The surface our binder covers is a stretch of helix and loop on a DUF86 domain-containing protein, with hydrophobic side chains in the middle and polar or charged ones around the rim.

Here is the target: MPVSVRERLDHISQAIAEIRTILDGRTVEDIKTNRVLRLAFERLLEIISEASRYVPNDLREKYGQQIPWQQVADIGNLVRHVYHRTSTQALWDIYQNDLDLLEAAIDAMLAATPPAPPKS

And here is the starting 70-residue minibinder: MTVEEKIERFSKRFEGLFNFAVRSLIEAHEEEKEAIAEGESEEYIEEIREYMELAISTLDKWEEMALAAQ

Computed backbone of the complex, before any changes:
């Protein structure tokens, strides 16, 4: 079955929430020294990046004008490669500086999109 | 507006994405130099070069899009 726009938005929202959960109370040093934590964060960024490619242009223009959508869509390709020792500070900066603006845009889009039918 | 000015503007809003791509390229370049000096396999060096090409093409795309938005 095809994945709806609403489901894509939910995937982004959930992945952001999961990143906040796993990094809560942590530091950039934790990402540097804890390989499992870093890989989980990277995978969640890949999920966000992939789902962002399906956000329609009309929603991007209405609610996400400040979001560099092509950068979001492209970053997963760079994260997917195995150079995990590429700057942990740059990964940390994404967490600290960039998620709030994306989350606000996604939340606005969710509020404007009819909810998906209940599965259960 | 120059490309540099556009890049700086976007970097202030999503600094981590731009920095991650630039730092990824820098570190891959250093690794390529080291791999060549250590006599690593051609396959390993080519893998590094493929990543560098991906990072460069990604940054070039972002620069081109920033210029088109002027």
């Amino acid at each position: 079955m095809p994945v709806s726009v609403r489901e894509r938005l939910d995937h982004i929202s959930q992945a952001i929430a999961e990143i906040r959960t796993i990094l809560d109370g942590r530091t950039v040093e934790d990402i540097k020294t804890n390989r499992v934590l870093r890989l989980a964060f990277e995978r969640l960024l890949e999920i966000i990046s992939e789902a962002s490619r399906y956000v329609p242009n009309d929603l991007r223009e209405k609610y996400g004008q400040q979001i560099p959508w092509q950068q979001v869509a492209d970053i997963g390709n760079l994260v997917r490669h195995v150079y995990h020792r590429t700057s942990t500070q740059a990964l940390w900066d994404i967490y600290q500086n960039d998620l709030d603006l994306l989350e606000a845009a996604i939340d606005a889009m969710l509020a404007a999109t009819p909810p998906a039918p209940p599965k259960s | 507006m120059t490309v540099e000015e556009k890049i700086e503007r976007f970097s202030k809003r999503f600094e981590g994405l731009f920095n991650f791509a630039v730092r990824s390229l820098i570190e891959a370049h250093e690794e390529e130099k080291e791999a060549i000096a250590e006599g690593e396999s051609e396959e390993y060096i080519e893998e590094i070069r493929e990543y560098m090409e991906l990072a460069i093409s990604t940054l070039d795309k972002w620069e081109e899009m920033a210029l088109a938005a002027q």

Every structure and outcome that follows is a computer prediction, not a measurement.

At the start, the binder's L17, in a loop, and F20, on helix 2, cover the target's I75 and I94. Further along helix 2, the binder's E31 pairs with the target's R85. On helix 3, Y51 lies against the target's L78, while K61 and W62 engage its D74. We call the best design so far the template, and each candidate adds mutations to it and is compared with it.

We begin with S24N on helix 2 and E50D on helix 3, which are predicted to stabilize the complex. Neither original residue has a steady target contact. The new N24 rests against the target's T86 and hydrogen-bonds to the backbone of S87, whereas D50 only grazes H81. That bond may be the benefit, though the mutations arrive together. Both enter the template.

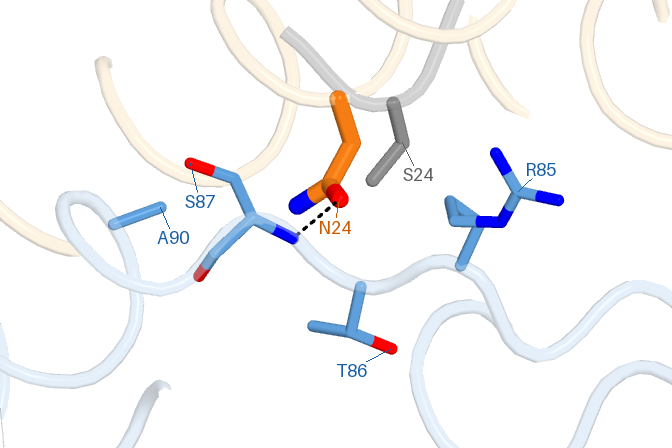
S24N near the target's T86 and S87, with the old side chain gray, the new one orange and target residues blue. Here and below, any dashes link polar atoms that lie close in one sampled model; the text follows the consensus of the predictions, so the two can differ.

Next come F14H, L17N and D50H, and predicted affinity falls sharply. No reliable bound arrangement emerges. The binder's F14 and D50 had little contact, but L17 covered the target's Q71, V72, I75 and I94. A polar amide on that largely greasy patch is the likeliest problem.

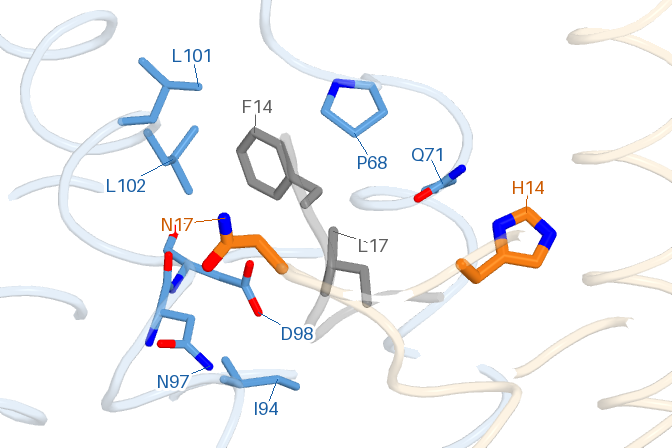
L17N and F14H, overlaid on the earlier pose near the target's P68, Q71 and I94.

With F18V and E47D, the candidate underperforms in silico. Binder position 18, on helix 2, skims the target's Q71 with either side chain. On helix 3, E47 reached the target's V82 and the shorter aspartate does not, so lost reach may contribute.

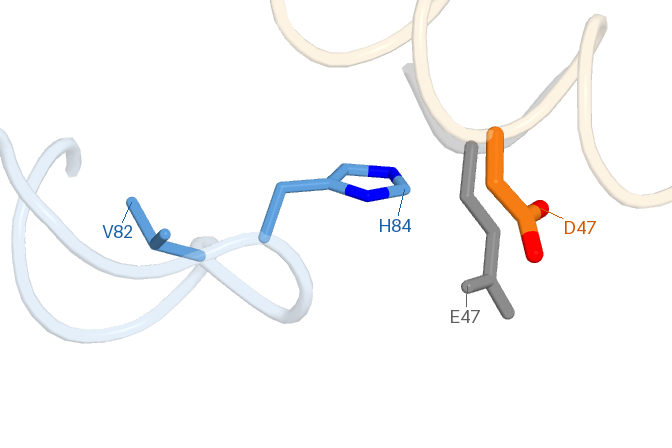
E47D beside the target's V82 and H84.

Now take Y51F and E64K, both on helix 3. Predicted binding is stronger. Without its hydroxyl, the binder's ring gives up a hydrogen bond to the backbone of the target's L78, but it keeps its contacts with L78, H81 and Y83 and adds V82. The ring, then, seems to matter more than the bond. Position 64 stays clear of the target, though its charge reversal could act indirectly. We carry both forward.

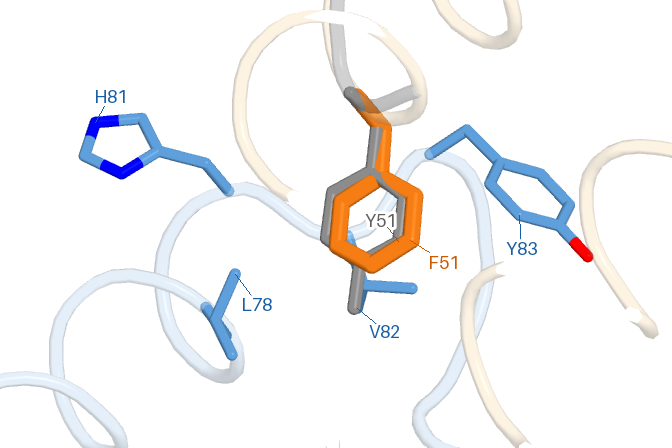
Y51F among the target's L78, H81, V82 and Y83.

The pair N24S and A55V is predicted to destabilize the complex substantially. Serine here loses the bond to the target's S87 backbone and only brushes that loop. On helix 3, V55 makes as little contact with the target's L78 as alanine did. The lost bond is a possible cause.

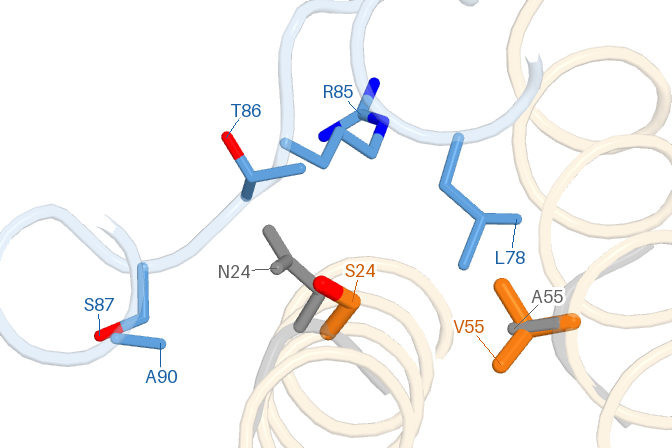
N24S and A55V near the target's L78, T86 and S87.

What about G16L with F20R? Predicted binding is far weaker, and the binder cannot be placed with confidence. Its G16 merely skirted the target's D98, but F20 nestled among I75, L78, V79, T86, A90 and I94. Burying a charge there is probably costly, and leucine may also restrict the binder's loop.

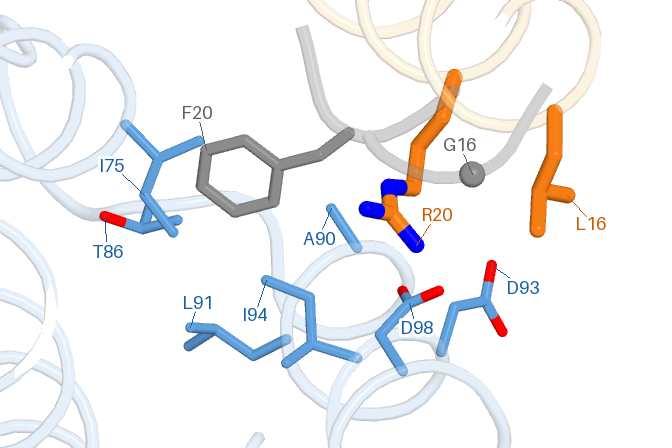
F20R and G16L, overlaid on the earlier pose near the target's I75, I94 and D98.

Combining M1E with N24S, we see predicted affinity fall steeply. The binder's first residue has no lasting target contact in either form, while S24 again fails to bond to the target's S87. In this template, serine seems to hold the loop less well than asparagine.

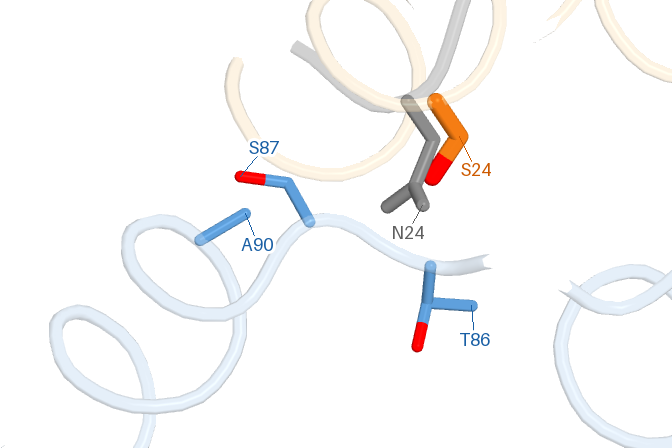
N24S beside the target's T86, S87 and A90.

The candidate carrying R23A and I48F underperforms badly in silico. On helix 2, R23 lay along the target's Q89 and A90 and formed a salt bridge with D93. Alanine has neither the reach nor the charge for that. On helix 3, position 48 trades the target's Y83 for H84, so either change could be responsible.

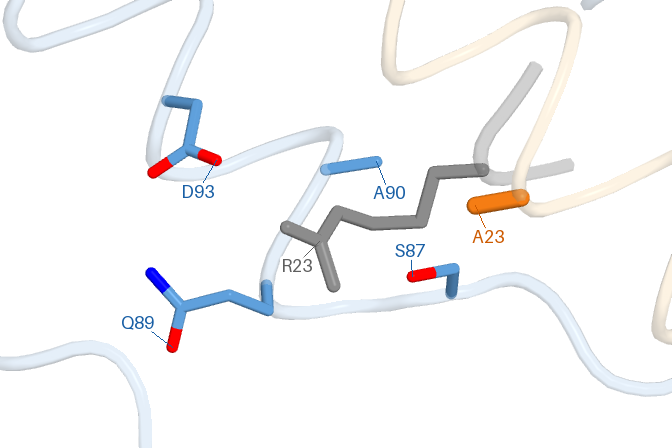
R23A near the target's Q89, A90 and D93.

Then we have A28L and F51L, for which predicted binding is much weaker, with no dependable docking. The small A28 on helix 2 sat against the target's Y83, where leucine may crowd it. At binder position 51, leucine removes the flat ring that spanned the target's L78, H81, V82 and Y83.

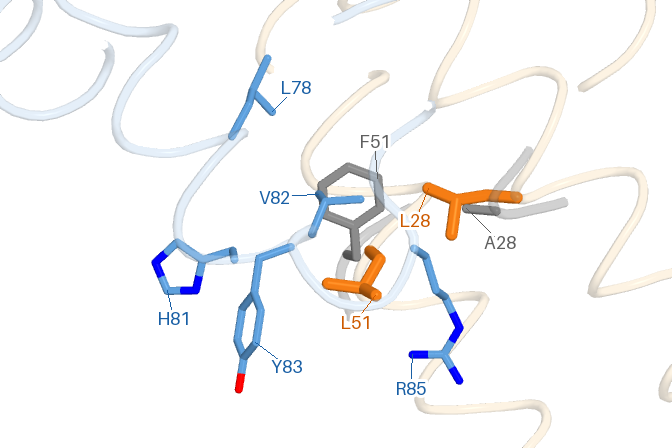
F51L and A28L around the target's L78, H81 and Y83.

On helix 3, L54V and K61M lower predicted affinity. Valine still meets the target's N77 and L78 but no longer reaches H81. Uncharged methionine gives up the salt bridge to the target's D74. Both losses plausibly count.

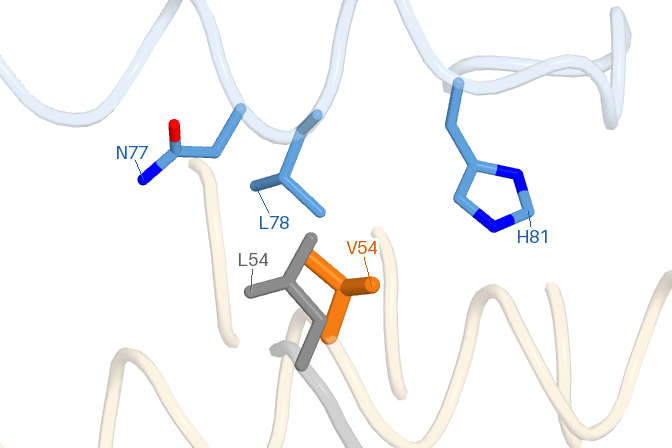
L54V beside the target's N77, L78 and H81.

Together, E31R and F51V are predicted to destabilize the complex greatly, leaving its arrangement uncertain. The binder's E31 lay against the target's Y83, and arginine would bring a positive charge near R85. Valine, like leucine before it, is probably too small to replace the ring at binder position 51.

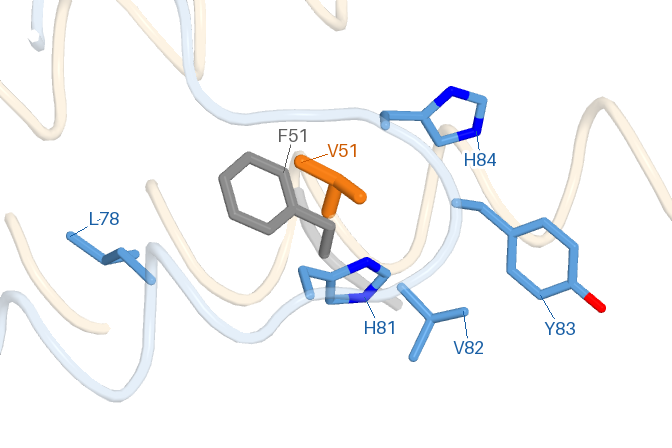
F51V near the target's L78, H81, V82 and Y83.

When we introduce I36E and Y44E, predicted binding is weaker. Position 36, on helix 2, stays off the target. On helix 3, Y44 leaned on the target's Y83, which glutamate hardly reaches, so the loss may lie in that aromatic contact.

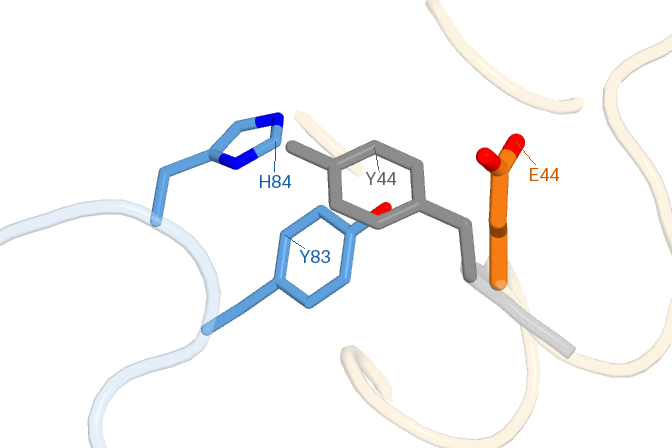
Y44E beside the target's Y83 and H84.

Now consider F14H, N24S and A55V. This candidate outperforms the template in silico. S24 now keeps the bond to the target's S87 backbone and touches T86, while V55 still only skims L78. Elsewhere, the binder's L17 gains a backbone hydrogen bond to Q71, F20 reaches L91, and E31 regains its salt bridge with R85.

The only difference from the earlier N24S and A55V candidate is F14H, so histidine makes the difference in this background. Yet it has no steady target contact, and the contacts do not tell us how it acts. Perhaps it reshapes the binder's loop. All three mutations join the template.

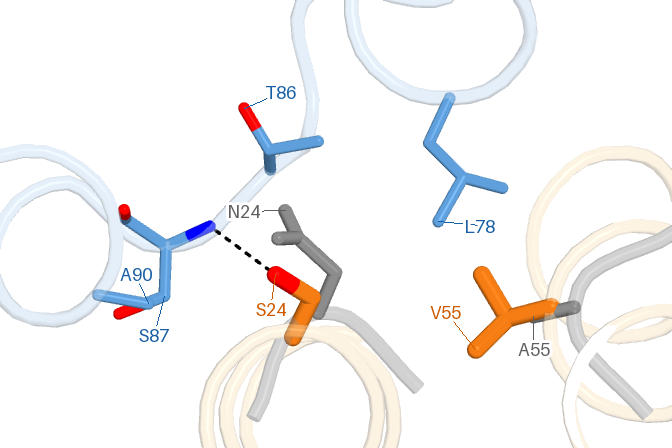
N24S and A55V near the target's L78, T86, S87 and A90.

With L17D, F20E and E27V, predicted affinity plunges and no credible complex forms. The binder's L17 and F20 shared the hydrophobic patch around the target's I75, where two carboxylates would be poorly solvated. On helix 2, valine also cannot supply E27's hydrogen bond to the target's S87.

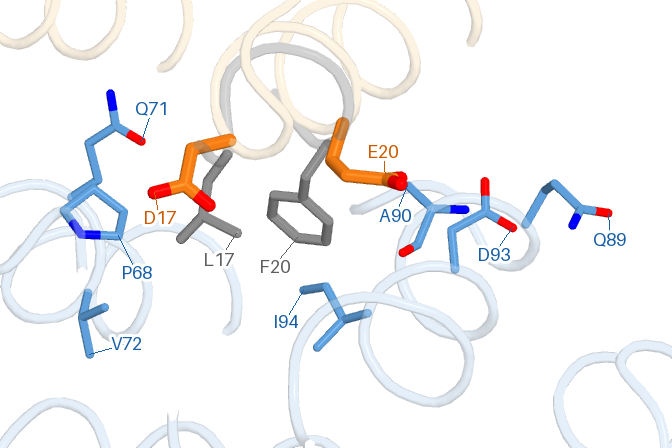
F20E and L17D, overlaid on the earlier pose near the target's V72, A90 and I94.

G16F and S24Q give far weaker predicted binding. Phenylalanine reaches the target's P68, V72, D98 and L101, and glutamine bonds to the backbones of both L78 and S87. But the binder's F20 loses I75 and L91, and L17 loses its bond to Q71. The added bulk may lever those central residues out of place.

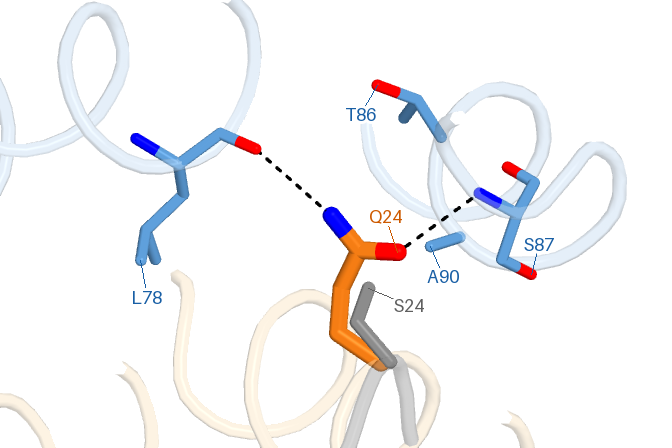
S24Q among the target's L78, T86, S87 and A90.

For L17V with R23L, the result in silico is a large underperformance. Valine keeps contact with the target's Q71 but loses the backbone bond, along with V72 and I75, suggesting that hydrophobicity without length is not enough. L23 retains the target's Q89 and A90 but lets go of S87.

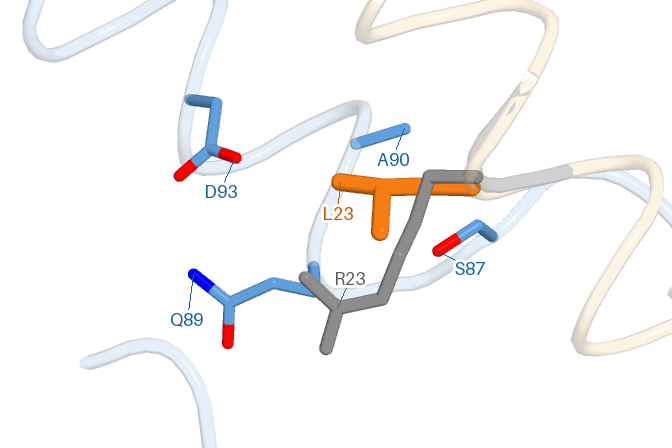
R23L near the target's S87, Q89, A90 and D93.

Our best design is therefore the template that took up F14H, N24S and A55V. It differs from the start by F14H, E50D, Y51F, A55V and E64K, with serine restored at position 24. Its interface is confidently modelled, and its predicted binding is far stronger than the starting design's.

Here is its sequence: MTVEEKIERFSKRHEGLFNFAVRSLIEAHEEEKEAIAEGESEEYIEEIRDFMELVISTLDKWEKMALAAQ

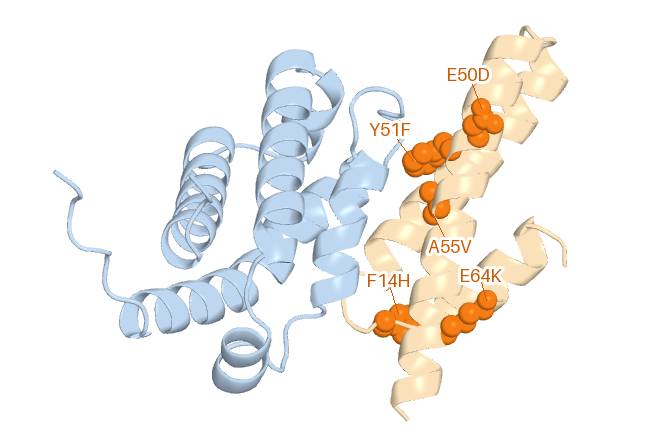
The final complex, with the target pale blue, the binder pale orange and side chains that differ from the start as orange spheres.

So what does this target want? Bearing in mind that the mutations came in groups, the predictions favor leucine at binder position 17 and phenylalanine at 20, over the target's hydrophobic patch around I75. They favor an aromatic ring at 51, which ends up against the target's R85 and T86, and leucine at 54 beside L78.

Around that core, they favor a compact polar residue at 24 that bonds to the target's S87 backbone, asparagine or serine depending on context, and histidine at 14 alongside the serine. The binder's R23 and E27 hold the same region, E31 pairs with the target's R85, and K61 and W62 hold D74.

The predictions argue against polar or charged residues at binder positions 17 and 20, smaller side chains at 17, 23 and 51, and extra bulk at 16 or 28. Above all, they disfavor new contacts won at the expense of the hydrophobic centre.